# Minibinder variants against a YCII-related domain-containing protein

The target is a YCII-related domain-containing protein.

Target sequence: MRYVVLIEYTDPAAREEALERHRRYLAQGRERGVVLESGAFADGKGGMYILDLPDEHSARDFVAHDPYWEAKLKLTIRAWLATKAK

Starting minibinder: SGFTPEQLRAINKAARRGLFFQYAFDEASRRRFRAAAIRQVSRQFGVPEARVRPAYDALLRRLMKDEKLVRPLRKLGAELRAEAARRRGARQ

Predicted structure:
């Protein structure tokens, strides 16, 4: 199942402090196939990553350990039924 | 084991994700992931969970012996636990 995690930089200073730990967390998630894609929005106000996990509990567990979640940034999770370009 | 190459790739992919949960997360989260991952493979290929489970466990055990894979995850897990401890101590 795919899960979209949207990030809002509600506290830029807290985001800056957590940035490198967040990047390492997502890099390991990508390396293990948990995170399919991740990136910052071009407007500089947030970012997004896509999870490939078997259920919502696993997705919530992943987000709960994200350094951005620990830093109290706004992260939201939505299940996503993806259709890919052919 | 009697699995097709496609089935083995799916079980191995599930175990690779399980390795992430093994070192960064608590036992309850690890158990939830394992159960859900085995069920997902079982449903995708119509293979009984009882056949998938030992293959998943064997692949995960093999991955846990690969120090190149485990070392960065162990370090990540330590960082995450230290972060959580700081947040609990500062919650006042």
């Amino acid at each position: 199942m795919r899960y979209v995690v949207l990030i809002e930089y509600t506290d830029p200073a807290a985001r800056e402090e957590a940035l490198e730990r967040h990047r390492r967390y997502l890099a390991q998630g990508r390396e293990r196939g948990v995170v399919l894609e991740s990136g910052a929005f071009a407007d500089g106000k947030g970012g997004m990553y896509i999870l490939d996990l078997p259920d919502e509990h696993s997705a919530r567990d992943f987000v709960a350990h994200d350094p951005y979640w620990e830093a109290k940034l706004k992260l939201t999770i939505r299940a996503w039924l993806a259709t890919k370009a052919k | 084991s009697g699995f097709t190459p496609e089935q083995l790739r799916a079980i191995n992919k599930a175990a690779r994700r399980g390795l992430f949960f093994q070192y960064a997360f608590d036992e309850a989260s690890r158990r939830r992931f394992r159960a859900a991952a085995i069920r997902q493979v079982s449903r995708q290929f119509g293979v009984p969970e009882a056949r998938v489970r030992p293959a998943y466990d064997a692949l995960l055990r093999r991955l846990m012996k690969d120090e190149k894979l485990v070392r960065p995850l162990r370090k990540l897990g330590a960082e995450l636990r230290a972060e959580a401890a700081r947040r609990r101590g500062a919650r006042q």

All structures and outcomes here come from a predictive model, not from measurement, and real binding may differ.

## 1. F21L+P72L

In the starting design, which is the first baseline, F21 of binder helix 1 rests against target L53 and S58, and P72 of helix 4 lies against target Q28. With both replaced by leucine, the variant is predicted to bind much more weakly.

The model finds no reliable placement on the target, so the new contacts are unknown. Leucine may be a poor substitute for the flat ring beside L53, or losing proline may alter the shape of helix 4. The baseline stays.

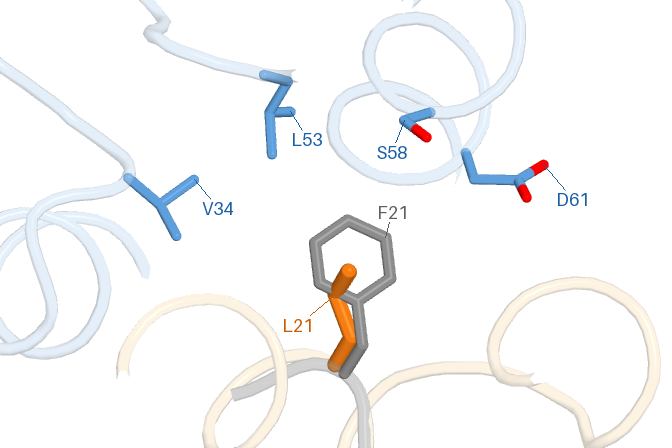
F21L near target V34, L53, S58 and D61, with the old side chain in gray, the new one in orange and target residues in blue. The close-ups each come from a single predicted structure, whose polar contacts are dashed; the discussion ignores those that don't recur across predictions.

## 2. A36R+E79H

Binder A36, in helix 2, sits against the target's P54 and D55 loop, while E79, in helix 4, forms a salt bridge with target R24. This pair of replacements is predicted to impair binding severely and is dropped.

Again the complex is too uncertain to interpret. Arginine may be too large for the alanine's place, despite the acidic D55 nearby, and histidine lacks the negative charge that pairs with R24. Either could be responsible.

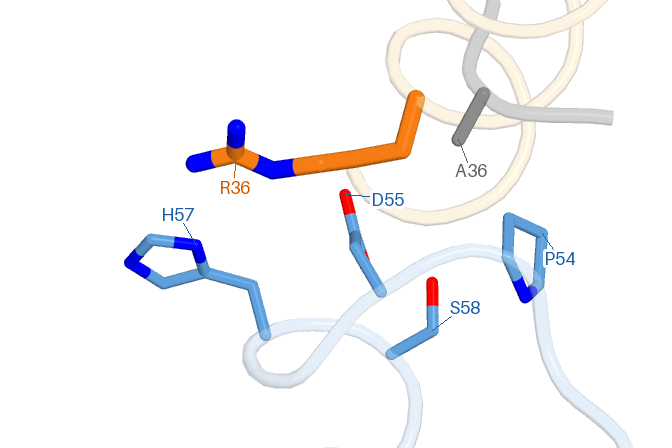
A36R beside target P54, D55, H57 and S58.

## 3. L76K

L76, in binder helix 4, packs against Y25 and Q28 on a target helix. Lysine here makes the design less likely to bind, by the model, so leucine stays.

K76 reaches the same residues, but binder L80 loses contact with target Y25. The likely problem is a positive charge on a patch that suits a nonpolar side chain, close to target R21 and R24.

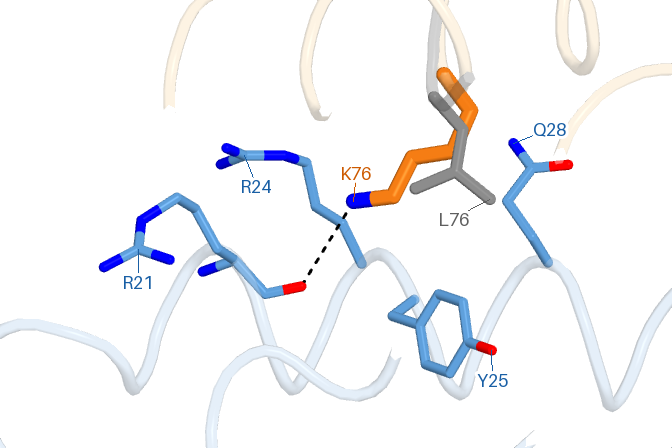
L76K among target R21, R24, Y25 and Q28.

## 4. R17Q+A24V

Both positions lie in binder helix 1. R17 packs against target G33 and V34, hydrogen-bonds to the backbone of G33 and D52, and forms a salt bridge with D52. Binder A24 only grazes target H65. The variant is expected to be a stronger binder and becomes the baseline.

Q17 keeps the packing and backbone hydrogen bonds without the salt bridge, which therefore looks dispensable. V24 lightly touches target Y25 as well as H65 and may fill that space better. Neither replacement can be credited separately.

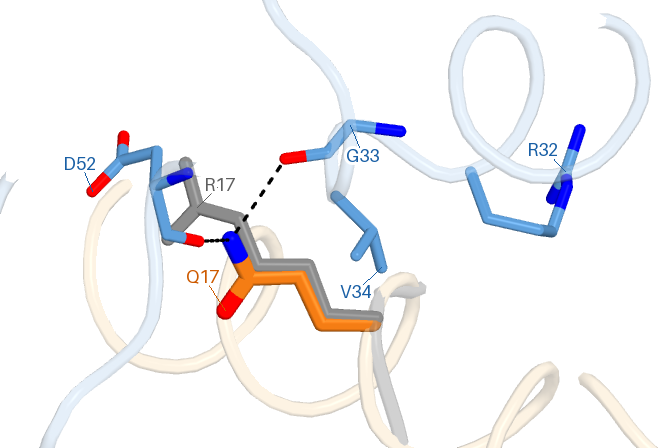
R17Q with target R32, G33, V34 and D52.

## 5. F21H+A36Y

These replacements change binder F21, which contacts target L53 and S58, and binder A36, which faces the target's P54 loop. By the model, the result is far less likely to bind, and it is not kept.

No trustworthy arrangement of the complex emerges. Histidine puts a polar ring beside the nonpolar L53, and tyrosine adds considerable bulk at the loop. Both are plausible causes.

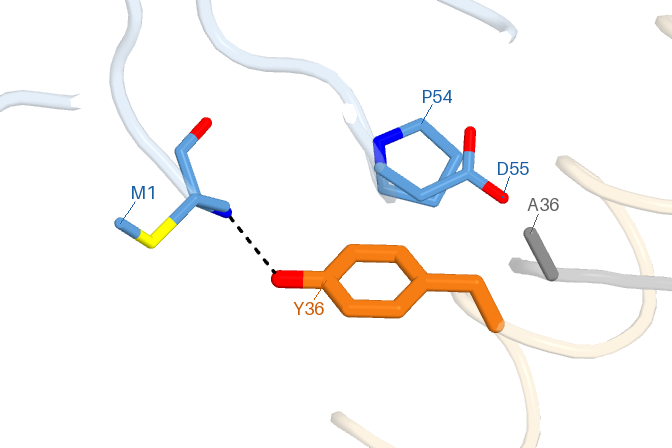
A36Y near target M1, P54 and D55.

## 6. E83A

E83, in binder helix 4, makes a salt bridge with target R21. Replacing it with alanine leaves predicted binding about the same, and the baseline retains E83.

A83 still touches R21, and binder L76 gains a contact with target R24. The salt bridge seems to contribute little, as is common for charge pairs exposed to water.

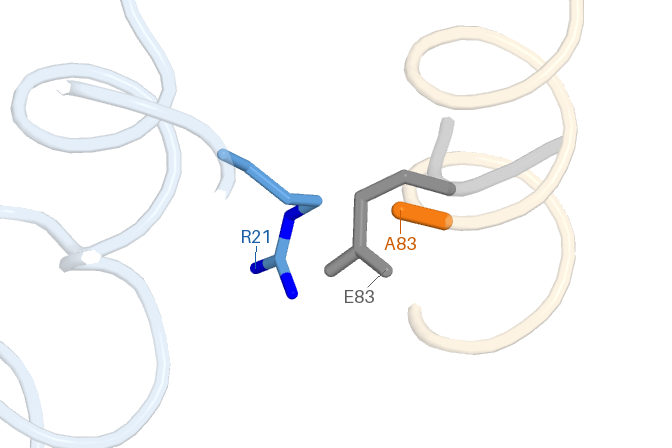
E83A next to target R21.

## 7. R16N+L69K

R16, in binder helix 1, hydrogen-bonds to the backbone of target E31 but lies close to the like-charged target R32. L69, in binder helix 4, just brushes that same arginine. Together, the replacements are predicted to improve binding, and both enter the baseline.

N16 hydrogen-bonds to target R32, K69 packs against it, and the backbone of binder Q17 gains a hydrogen bond to its backbone. Exchanging repulsion for a neutral polar partner may explain the gain, although K69 brings a positive charge of its own and the two effects are not separated.

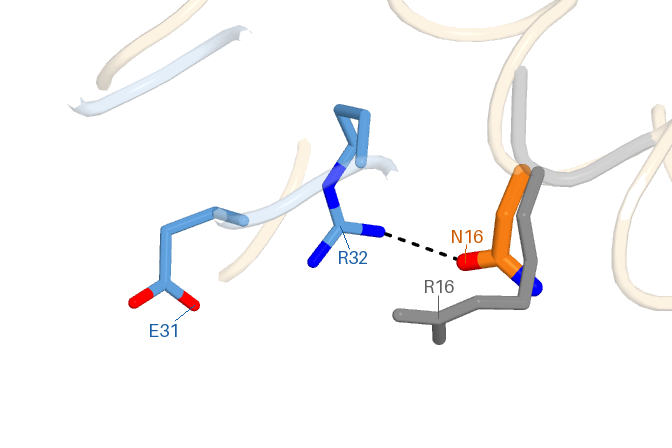
R16N with target E31 and R32.

## 8. L19T+A36Y

L19, in binder helix 1, leans on target R32, and binder A36 contacts target P54. This variant is expected to be a much weaker binder and is discarded.

T19 has only marginal contact with target R32, and the charge of binder K69 now lies near that arginine. Y36 spreads over target P54, D55 and H57, so a wider contact need not mean a better design. Every variant that enlarges position 36 fares very poorly, suggesting limited room, though each also carries a second replacement.

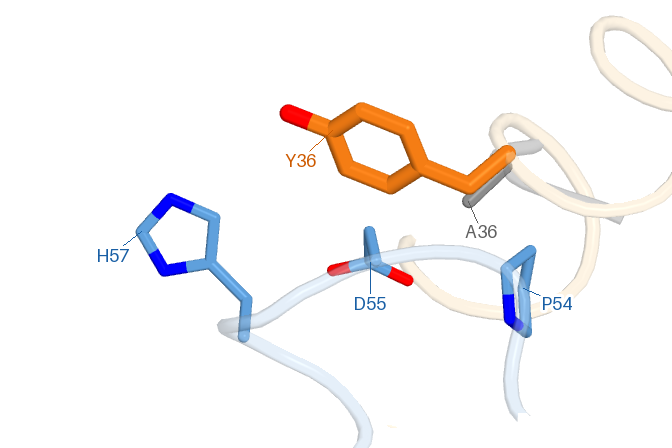
A36Y against target P54, D55 and H57.

## 9. F25L

F25, in the loop between binder helices 1 and 2, packs against target Y25, D61, F62 and H65. With leucine in its place, the design is predicted to bind more tightly, and it becomes the baseline.

L25 contacts just D61 and H65, and binder R32 loses its contact with target H57. The contacts alone do not explain the improvement. Perhaps the ring is too bulky for the loop to settle comfortably against the target helix.

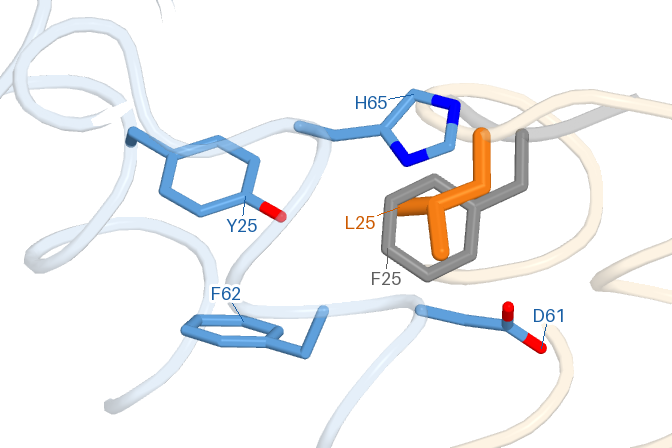
F25L with target Y25, D61, F62 and H65.

## 10. Q17K+L25G

Binder Q17 packs against target G33 and V34 and hydrogen-bonds to the backbone of target R32, G33 and D52. Binder L25 rests on target D61 and H65. The model expects little change in binding from this pair, so the baseline stands.

K17 restores a salt bridge with D52 but loses the hydrogen bonds to R32 and G33. G25 hardly reaches H65, and binder A36 loses target D55. Gains and losses may cancel, or position 25 may simply not need much side chain.

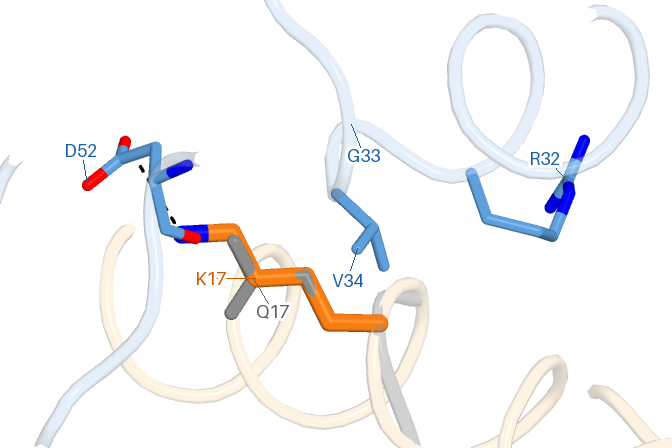
Q17K with target R32, G33, V34 and D52.

## 11. A37I+E79P

A37, in binder helix 2, makes slight contact with target P54. Binder E79 lies along target R21 and forms a salt bridge with R24. The combination is predicted to impair binding and is not carried forward.

I37 packs against P54, but P79 has no stable contact with the target. Binder A36 also loses target D55, and binder E83 no longer packs against R21. Proline removes the acidic group and may distort helix 4, a plausible cause, although crowding by I37 cannot be excluded.

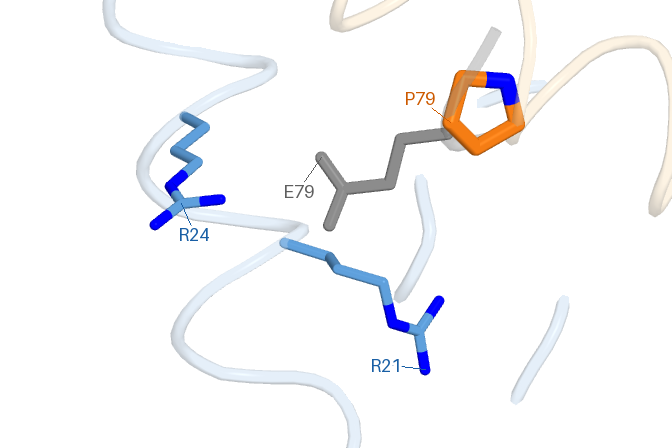
E79P beside target R21 and R24.

## 12. Q17I

This variant changes only binder Q17, with its packing on target G33 and V34 and its hydrogen bonds to the nearby target backbone. Isoleucine is predicted to bind about equally well, and glutamine is retained.

I17 keeps the packing but none of the hydrogen bonds. Elsewhere, binder L80 gains target R21, while binder L19 and A36 lose target R32 and D55, respectively. The hydrogen bonds at position 17 appear to be optional.

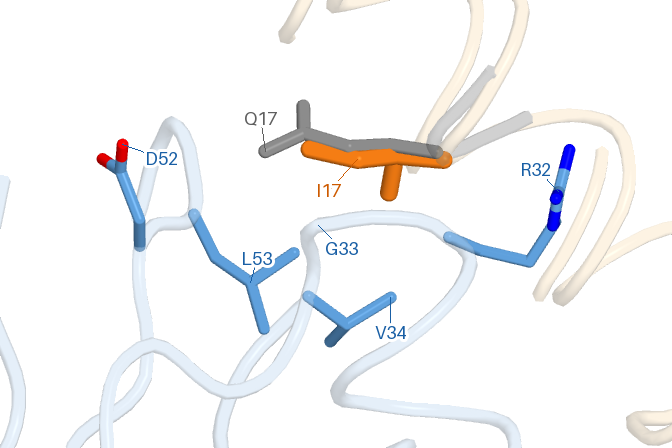
Q17I with target R32, G33, V34, D52 and L53.

## 13. Q17A+D57E

Binder Q17 sits at the target's G33 and V34 loop, whereas D57, in binder helix 3, has no lasting contact with the target. By the model, the variant is about as likely to bind as the baseline, which remains in place.

A17 keeps only the hydrogen bond between its backbone and that of target R32, and E57 stays off the interface. Even side-chain packing seems unnecessary at position 17. This hints, without proving it, that V24 matters in the gain from variant 4.

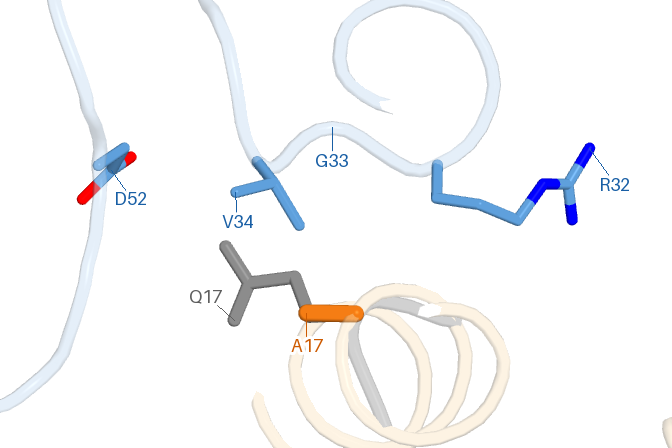
Q17A with target R32, G33, V34 and D52.

## 14. F20L

F20, in binder helix 1, nestles among target Y25, Q28, G29, R32, V34 and F62. Leucine has no clear effect on predicted binding, so phenylalanine stays.

L20 loses Y25 and G29 but keeps the rest. Binder P72 loses target Q28, and binder L80 gains target R21. This largely nonpolar pocket apparently does not require an aromatic ring.

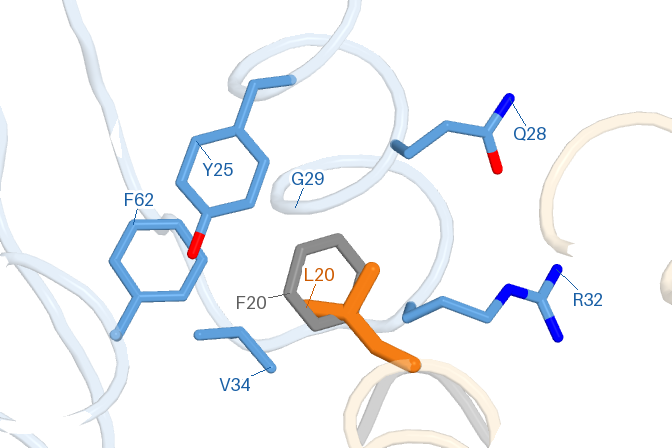
F20L among target Y25, Q28, G29, R32, V34 and F62.

## 15. L73F+E83S

In binder helix 4, L73 packs against target Q28 and R32. E83 packs against target R21 and forms a salt bridge with it, while lying near the like-charged target E17. The variant is expected to be a weaker binder and is set aside.

F73 touches the same residues as leucine, and S83 hydrogen-bonds to R21. Some contacts appear elsewhere, but binder K69 loses target R32 and binder P72 loses target Q28. Since E83A is tolerated on an earlier baseline, the likelier cause is the larger F73 displacing its neighbors.

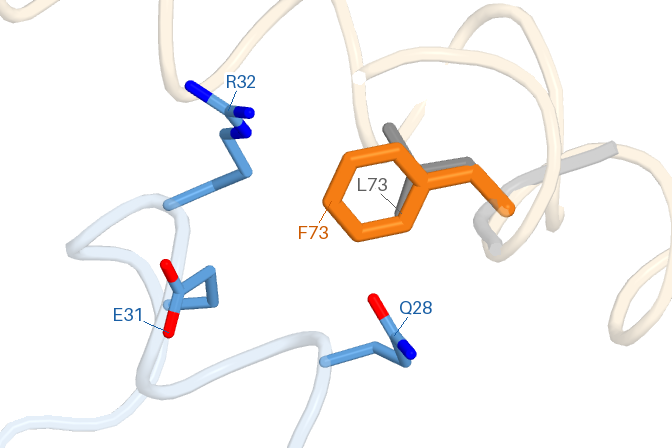
L73F near target Q28, E31 and R32.

## 16. F20Y+D26L

Binder F20 occupies the pocket that includes target Y25, V34 and F62, and D26, in the binder loop, skims target H65. With both replacements, the design is predicted to bind more weakly, and the baseline is unchanged.

Y20 keeps the ring's contacts and adds a hydrogen bond to the backbone of target Y25, while L26 packs against H65. These contacts do not account for the decline. Burying a hydroxyl may be costly, or the aspartate may help shape the loop.

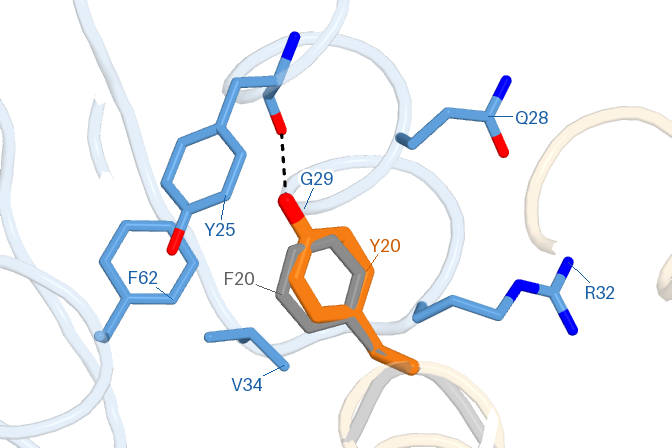
F20Y among target Y25, Q28, G29, R32, V34 and F62.

## 17. K13R+F20P

In binder helix 1, K13 forms a salt bridge with target D52, and F20 fills the pocket beside target V34 and F62. Predicted binding is roughly unchanged by this pair, which is not adopted.

R13 keeps the salt bridge and adds a hydrogen bond to the backbone of target G33. P20 touches only target R32, and binder E83 loses its salt bridge with target R21. R13 may compensate in part, but the contacts do not explain why so much lost packing, and a proline in a helix, cost so little.

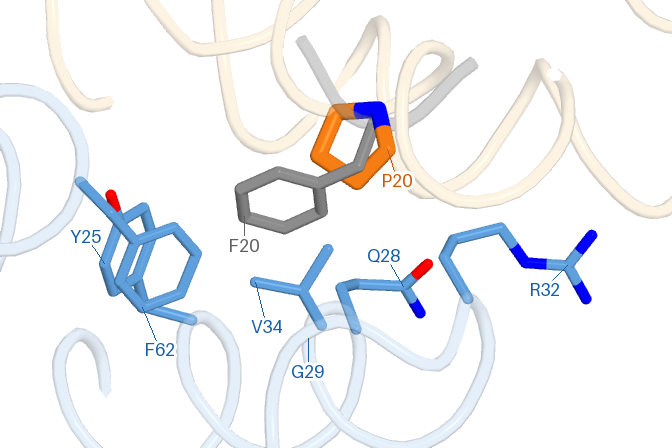
F20P with target Y25, Q28, G29, R32, V34 and F62.

## Final design

The best design is variant 9, which carries R16N+R17Q+A24V+F25L+L69K. It is predicted to bind much more tightly than the starting design, and its interface is modelled with confidence.

Final sequence: SGFTPEQLRAINKAANQGLFFQYVLDEASRRRFRAAAIRQVSRQFGVPEARVRPAYDALLRRLMKDEKKVRPLRKLGAELRAEAARRRGARQ

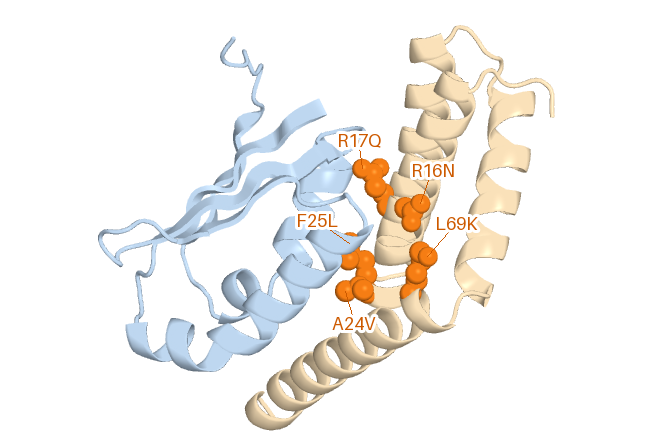
The whole final complex, with the target in pale blue, the binder in pale orange and the side chains that differ from the start as orange spheres.

## What the predictions favor

The predictions favor nonpolar packing on two target surfaces. Binder F21, F33 and A36 cover target L53 and P54, while binder P72, L73, L76 and L80 follow the helix bearing target Y25 and Q28. Leucine is preferred to lysine at 76. Phenylalanine at 21, a small residue at 36 and leucine at 73 also look worth keeping, though that evidence comes only from paired replacements. Binder F20 fills the pocket between these surfaces, yet smaller side chains are tolerated there.

Against target D61 and H65, the model prefers leucine to phenylalanine at binder position 25. Binder V24 near target Y25, and N16 and K69 at target R32, each arrive in a favorable pair of replacements.

The final salt bridges join binder K13, R32, E79 and E83 to target D52, D61, R24 and R21, respectively. An acidic residue at 79 is the safer choice, whereas 83 accepts alanine and 17 accepts varied side chains.

The predictions argue against bulk at 36, positive charge at 76, histidine or proline at 79, and F20Y+D26L. Extra contacts alone are no guarantee of stronger predicted binding.